Q: What is the target?

A: A Brochothrix protein containing an RNA polymerase sigma-70 region 4 domain; the sequence used may be just one domain of it. Every structure and outcome here is predicted, not measured.

Q: The target sequence is: MVTLKRWLKLYNNLLDDIDILIVEIECKTNEFERWLDGGDLARSQTYLTSLERQAELKGAINDMTEELEKMQAQRDKVVSLINNFKGLDNRILEMRYIQELSLSEIAVATGYSYQHIKNRHSELMRRIEYKYNV

The starting design, a 72-residue minibinder, is: SEEREEIANRIKRRIKFAGEALAEELENLEKLKKKSSGDDEGKEKIKEEQEEIDALQERLKRLFKLLIIVQQ

Predicted starting complex, target first:
């Protein structure tokens, strides 16, 4: 039986990987700028070396950007699935997975007890588990 | 940057969430050990719960490393 905990782990890994990749792209972009005209690495190396590094970094940035778009598309599928829910269920899923609030923060925001939100969230996750995907 | 600050805030929220989940799973593990009959079913439930705890601990390690990088 697929547990609620396994489903949350898969989704949370996707969110973490997206943020990791965003940071990696930023780092490579900053390095690419150091090889452009006027950059400190461009001034320290031959012109040909600078062009070779620019080409390598541009390729890596493009590859990582394509991967990021794929991951964001997967996240967008989860968001679209949230639209199939109504009322409190939709509010819980949006606050939890889009706004990334804890169940405690959701309870405060909705005015329900923590235990009520926790129980409702657990029920929602069991309904979603029948698909094995979000 | 503003983007870096947004990422850092998301990571901090995930750390709080994972920490609360870890505390809950540690309580669940203690309950399983107290109720365990020692048969194969009981040992398998304890193993599965330990795997969840290990996964949460690994996620926390990754999140703290990412937070350090983002805040540089």
């Amino acid at each position: 039986m697929v547990t609620l905990k396994r489903w949350l782990k898969l989704y949370n890994n996707l969110l973490d990987d997206i943020d990791i990749l965003i940071v990696e792209i930023e780092c490579k972009t900053n390095e690419f700028e150091r090889w452009l005209d006027g950059g400190d690495l461009a001034r320290s190396q031959t012109y040909l070396t600078s062009l070779e590094r620019q080409a390598e970094l541009k390729g890596a940035i493009n590859d990582m950007t394509e991967e990021l778009e794929k991951m964001q598309a997967q996240r967008d599928k989860v968001v679209s699935l949230i639209n199939n829910f109504k009322g409190l269920d939709n509010r819980i899923l949006e606050m939890r997975y889009i706004q990334e609030l804890s169940l405690s923060e959701i309870a405060v925001a909705t005015g329900y007890s923590y235990q009520h939100i926790k129980n409702r969230h657990s029920e929602l996750m069991r309904r979603i588990e029948y698909k094995y995907n979000v | 940057s503003e983007e870096r600050e947004e990422i850092a805030n998301r990571i901090k929220r995930r750390i709080k969430f994972a920490g609360e989940a870890l505390a809950e799973e540690l309580e669940n593990l203690e309950k399983l050990k107290k109720k365990s009959s020692g048969d194969d079913e009981g040992k398998e439930k304890i193993k599965e719960e330990q795997e969840e705890i290990d996964a949460l601990q690994e996620r926390l390690k990754r999140l703290f490393k990412l937070l350090i990088i983002v805040q540089q």

Where do they meet?

A: Two binder helices face an acidic stretch of target helix, including Asp16, Asp19 and Glu26, interspersed with hydrophobic side chains. The site also includes target Lys5, Arg96, Lys118 and the loop from Glu100 to Ser102.

Q: Do the binder mutations Arg13Lys, Arg14Asn and Arg59Ser help or harm binding?

A: They harm it badly, by prediction. Binder Arg14 forms salt bridges with target Asp16, Asp19 and Glu100, and binder Arg59 with Asp16. Losing those charges probably matters, though the variant cannot be placed reliably. The starting design remains the template, the design each variant builds on.

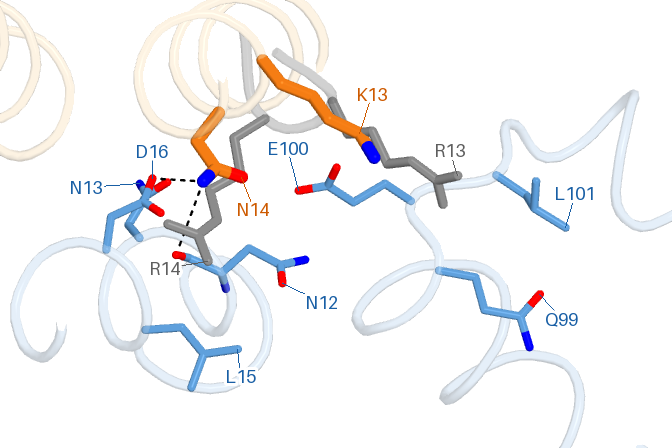
Arg14Asn and Arg13Lys near target Asp16 and Glu100, with old side chains gray, new ones orange and target residues blue. Each close-up shows one of several predicted models, with close polar atoms joined by dashes; the text follows the consensus of the predictions, so the two can differ.

Q: With Glu3Met and Leu66Phe, would the binder lose grip?

A: No, its predicted grip tightens. Glu3 only grazes target Ile22, whereas Met3 rests against Ile22 and Glu26. Phe66 keeps leucine's contacts with target Asp19 and Ile20 and adds Val23. Binder Arg4 and Ile7 lose some packing, but the new hydrophobic coverage apparently outweighs that. Both mutations enter the template.

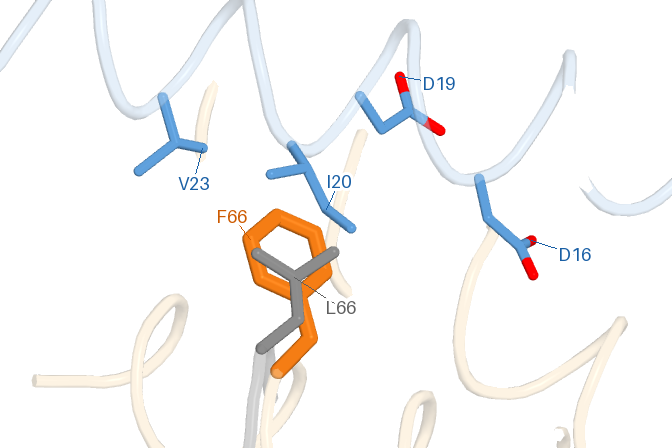
Leu66Phe beside target Asp19, Ile20 and Val23.

Q: Suppose Arg4Phe and Phe17Tyr were introduced. What would happen?

A: Little change is predicted. Position 4 trades a salt bridge with target Glu26 for packing against Val23 and Glu26, perhaps an even exchange. Position 17 shifts from target Arg96 and Leu103 to Ser102. Neither mutation is kept.

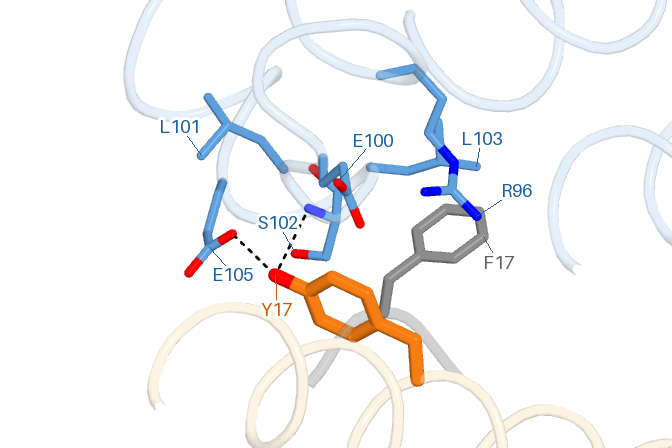
Phe17Tyr with target Arg96, Ser102 and Leu103.

Q: Is binding lower or higher after Glu24Asp and Phe66Asn?

A: Much lower in the model, so the template stands. Asp24 keeps the salt bridge to target Lys118 and adds a hydrogen bond to Tyr114. The likelier culprit is small, polar Asn66, which retains target Ile20 but loses Asp19 and Val23. Binder Arg14 also loses its hydrogen bond to the backbone of target Leu15.

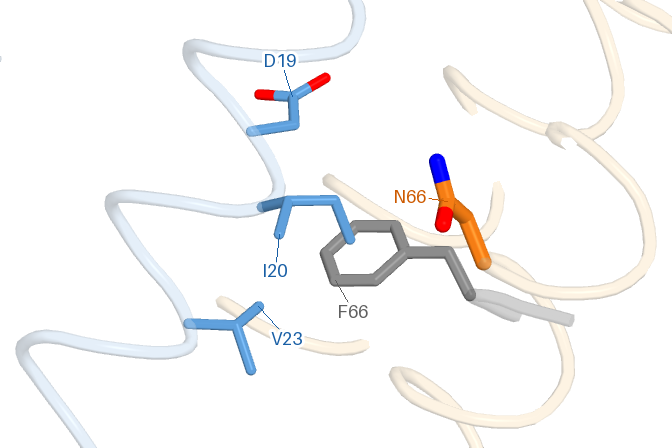
Phe66Asn facing target Asp19, Ile20 and Val23.

Q: Tell me plainly whether Glu24Pro with Phe66Trp helps or harms.

A: It harms predicted binding and is dropped. Pro24 gives up the bridge to target Lys118 and may distort its helix. Trp66, though larger than phenylalanine, retains only target Ile20, suggesting that shape matters more than bulk.

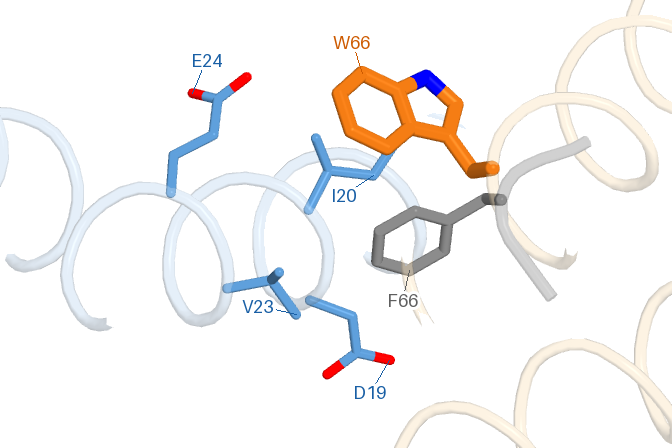
Phe66Trp near target Asp19, Ile20 and Val23.

Q: Would a variant with Met3Ser, Ile7Phe and Arg14His lose grip?

A: Yes, its computed grip loosens sharply, and the template stays. Serine is probably too short to replace methionine against target Ile22 and Glu26, and mostly neutral histidine seems a poor substitute for Arg14's salt bridges. No dependable bound structure emerges to check this.

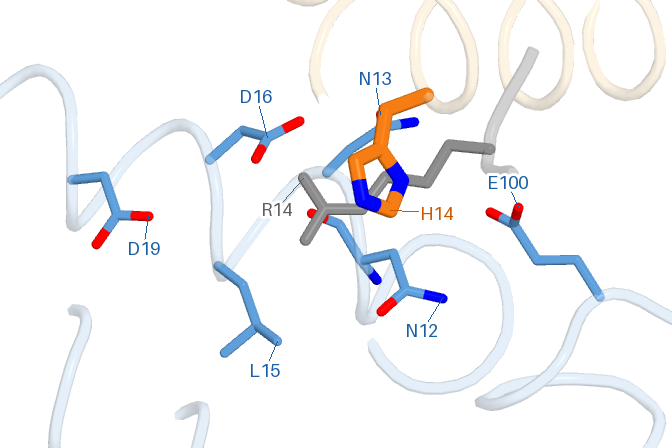
Arg14His among target Asp16, Asp19 and Glu100.

Q: What would happen with Ile7Tyr and Lys16Ala?

A: Binding is expected to weaken greatly, so neither stays. Position 7 shifts from target Ile22 to Val23, and binder Met3 loses Ile22 too, possibly through crowding. Ala16 gives up lysine's contact with target Ser102 and its bridge to Glu105.

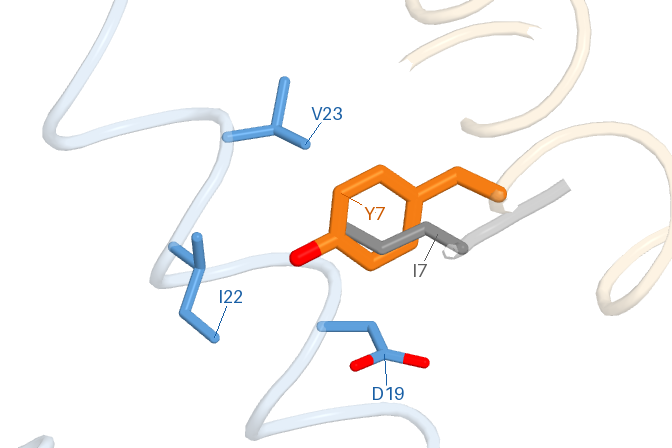
Ile7Tyr beside target Asp19, Ile22 and Val23.

Q: Is binding lower or higher after Met3Gln, Phe17Leu and Arg62Lys?

A: Neither; the prediction is essentially the same. Gln3 still meets target Ile22, Lys62 preserves the bridge to target Asp17, and Leu17 exchanges target Arg96 and Leu103 for Ser102. These look like adequate substitutes, but the template is unchanged.

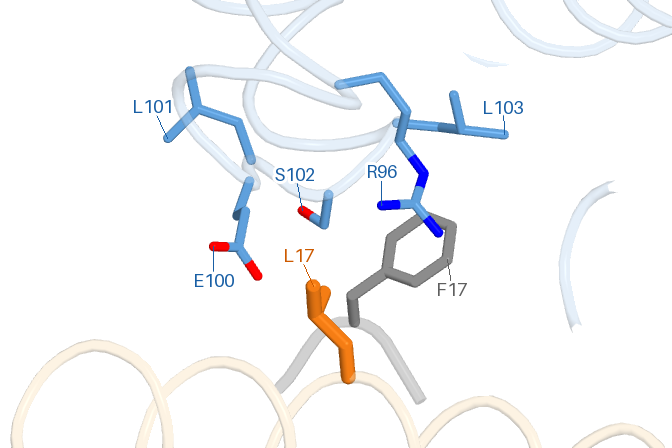
Phe17Leu with target Arg96, Ser102 and Leu103.

Q: Do Met3Glu, Phe17Leu and Ala21Asp help or harm?

A: They help predicted binding, and all three join the template. Ala21 has no lasting contact, while Asp21 pairs with positively charged target Arg96. Leu17 lies against target Glu100 and Ser102, and Glu3 surrenders methionine's packing. The new salt bridge is a plausible cause, though no variant isolates it.

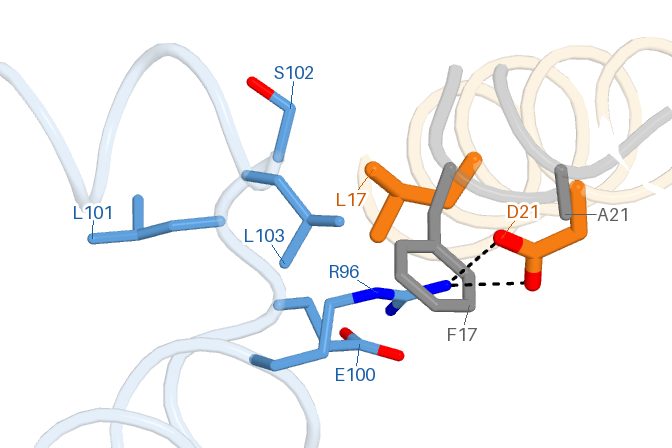
Phe17Leu and Ala21Asp near target Arg96, Glu100 and Ser102.

Q: Would Glu3Arg, Arg4His and Leu63Glu loosen the grip?

A: Yes, severely in the model, leaving no trustworthy placement. The mutations remove Arg4, which bridges to target Glu26, and put a negative charge where Leu63 touches target Asp16, probably causing repulsion. None is kept.

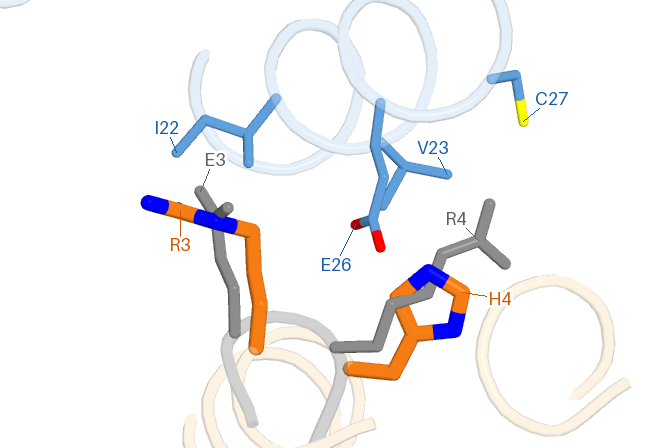
Arg4His and Glu3Arg by target Ile22 and Glu26.

Q: Suppose Ile7Val, Glu20Asp and Leu63Ala were introduced.

A: Predicted binding falls steeply, so the template holds. All three side chains shorten: Val7 loses target Ile22, Ala63 loses target Asp16, and position 20 still only brushes target Ser102. Thinner packing may explain it, despite new contacts at the binder's N-terminus.

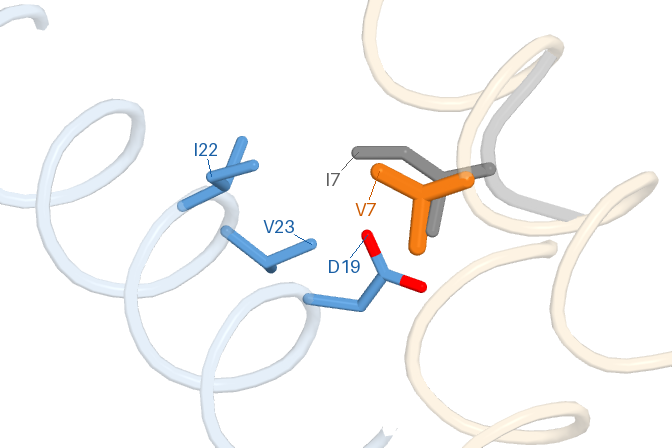
Ile7Val facing target Asp19, Ile22 and Val23.

Q: Is binding lower or higher after Arg10Met and Arg62Met?

A: Far lower, as computed, and both are discarded. Arg10 bridges to target Asp19, and Arg62 to target Asp17. Neutral methionine replaces neither bridge, although Met62 leans on target Asp16. This acidic surface seems to need positive partners.

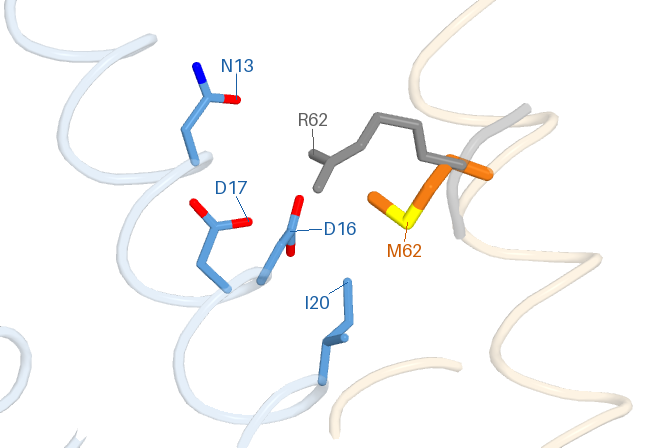
Arg62Met near target Asp16 and Asp17.

Q: Plainly, do Glu3Met, Glu24Leu and Glu52Asp help or harm?

A: They help, the prediction says, and this variant becomes the template. Marginal contacts firm up: Met3 covers target Ile22 and Glu26, Leu24 lies against target Lys118, and Asp52 bridges to target Lys5 and Lys9. Binder Glu20 and Glu27 also gain bridges to target Arg96 and Lys118, respectively. Any of these may contribute.

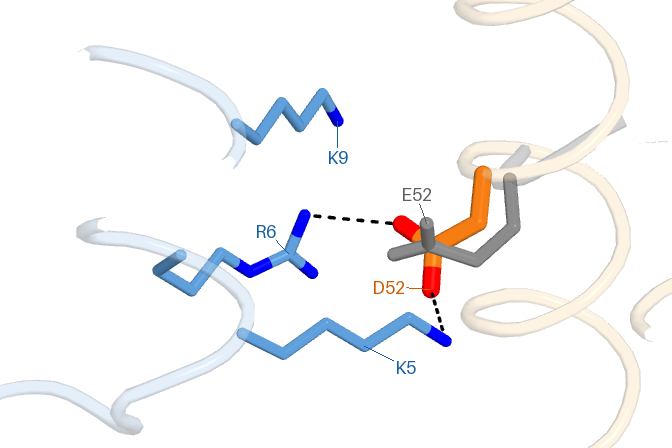
Glu52Asp with target Lys5 and Lys9.

Q: With Arg4Gln, Asp21Ser and Leu24His, would the binder lose grip?

A: Yes, its modelled grip loosens greatly. Gln4 still touches target Glu26 but cannot form the salt bridge, Ser21 loses target Arg96, and His24 leaves target Lys118, as does binder Glu27. Lost charge pairing is the likely cost. The template stays.

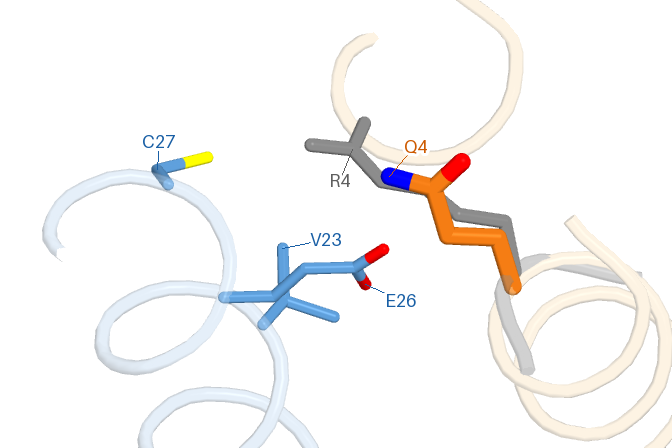
Arg4Gln beside target Val23 and Glu26.

Q: What would Arg14Glu, Glu25Leu and Phe66Tyr do?

A: They weaken predicted binding drastically and are dropped. Glu14 would face arginine's acidic partners with a like charge, and Leu25 cannot keep glutamate's bridge to target Lys5. The binder's position becomes uncertain, so Tyr66 cannot be judged separately.

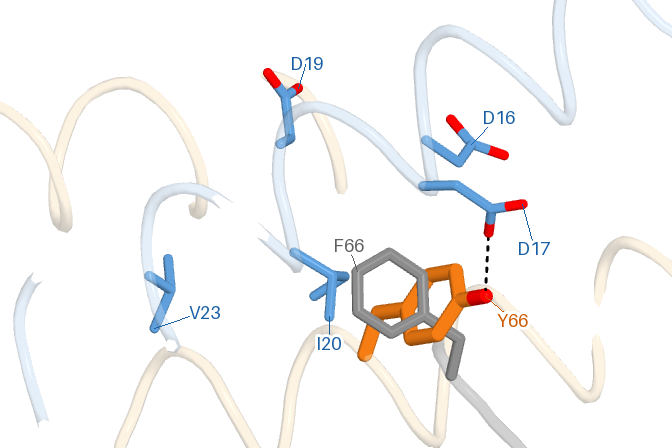
Phe66Tyr near target Asp19, Ile20 and Val23.

Q: Is binding lower or higher after Arg13Lys and Arg62Asn?

A: Neither, by prediction, and the template stands. Lys13 loses the bridge to target Glu105 and moves its hydrogen bond from the backbone of target Glu100 to that of Gln99. Asn62 loses target Asp17. Both bridges seem dispensable, which points toward Arg10Met as the costlier half of the earlier methionine pair.

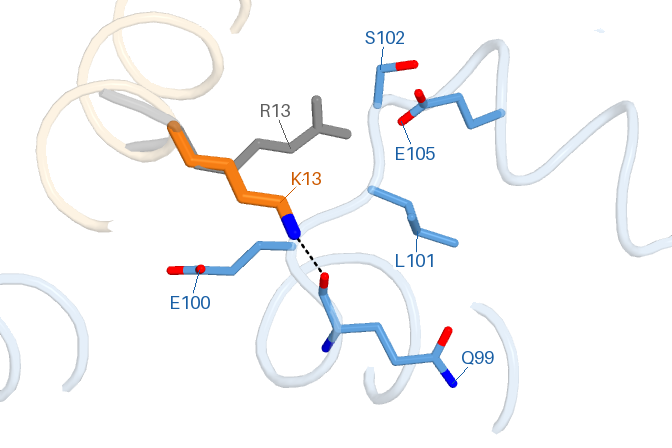
Arg13Lys with target Gln99, Glu100 and Glu105.

Q: Do Ile11Lys, Arg14Asn and Glu20Asp help or harm?

A: They harm computed binding heavily, and none is kept. Unlike isoleucine, Lys11 bridges to target Asp16 and Asp19, but Asn14 loses arginine's network and Asp20 loses the bridge to target Arg96. A nearby positive charge apparently cannot make up for those losses.

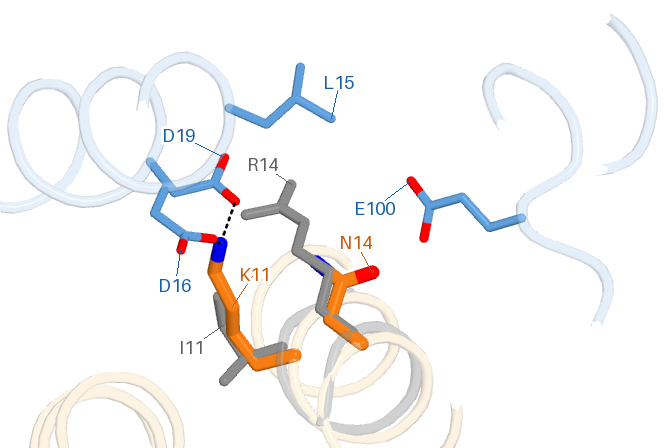
Arg14Asn and Ile11Lys among target Leu15, Asp16, Asp19 and Glu100.

Q: Which design is best overall?

A: The one carrying Glu3Met, Phe17Leu, Ala21Asp, Glu24Leu, Glu52Asp and Leu66Phe. It is predicted to bind far better than the start, with a confidently modelled interface. Its sequence is: SEMREEIANRIKRRIKLAGEDLALELENLEKLKKKSSGDDEGKEKIKEEQEDIDALQERLKRLFKFLIIVQQ

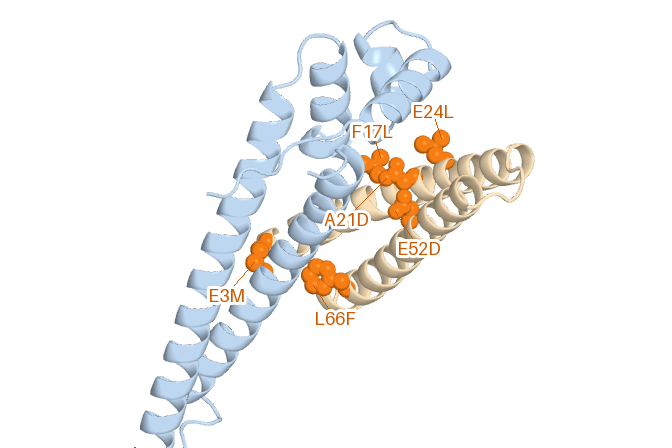
The final complex, target pale blue and binder pale orange, with side chains that differ from the start as orange spheres.

Q: What does this target want from a binder?

A: The predictions favor arginines facing its acidic helix, especially binder Arg14, which reaches target Asp16, Asp19, Glu100 and the Leu15 backbone. Every variant replacing it fares far worse, though always alongside other mutations. Binder Arg4, Arg10 and Arg59 add further bridges, while Arg13 and Arg62 look replaceable.

They also favor fitted hydrophobic side chains along that helix, namely binder Met3, Ile7, Leu63 and Phe66, with Leu24 against target Lys118. Basic patches suit acidic partners: binder Glu20 and Asp21 for target Arg96, and binder Asp52 for target Lys5 and Lys9. Binder position 17 appears tolerant.

Judging from combined mutations, the predictions discourage removing positive charge at binder positions 10 and 14, resizing Ile7, shrinking or acidifying Leu63, placing proline at 24, and replacing Phe66 with something small and polar or bulkier.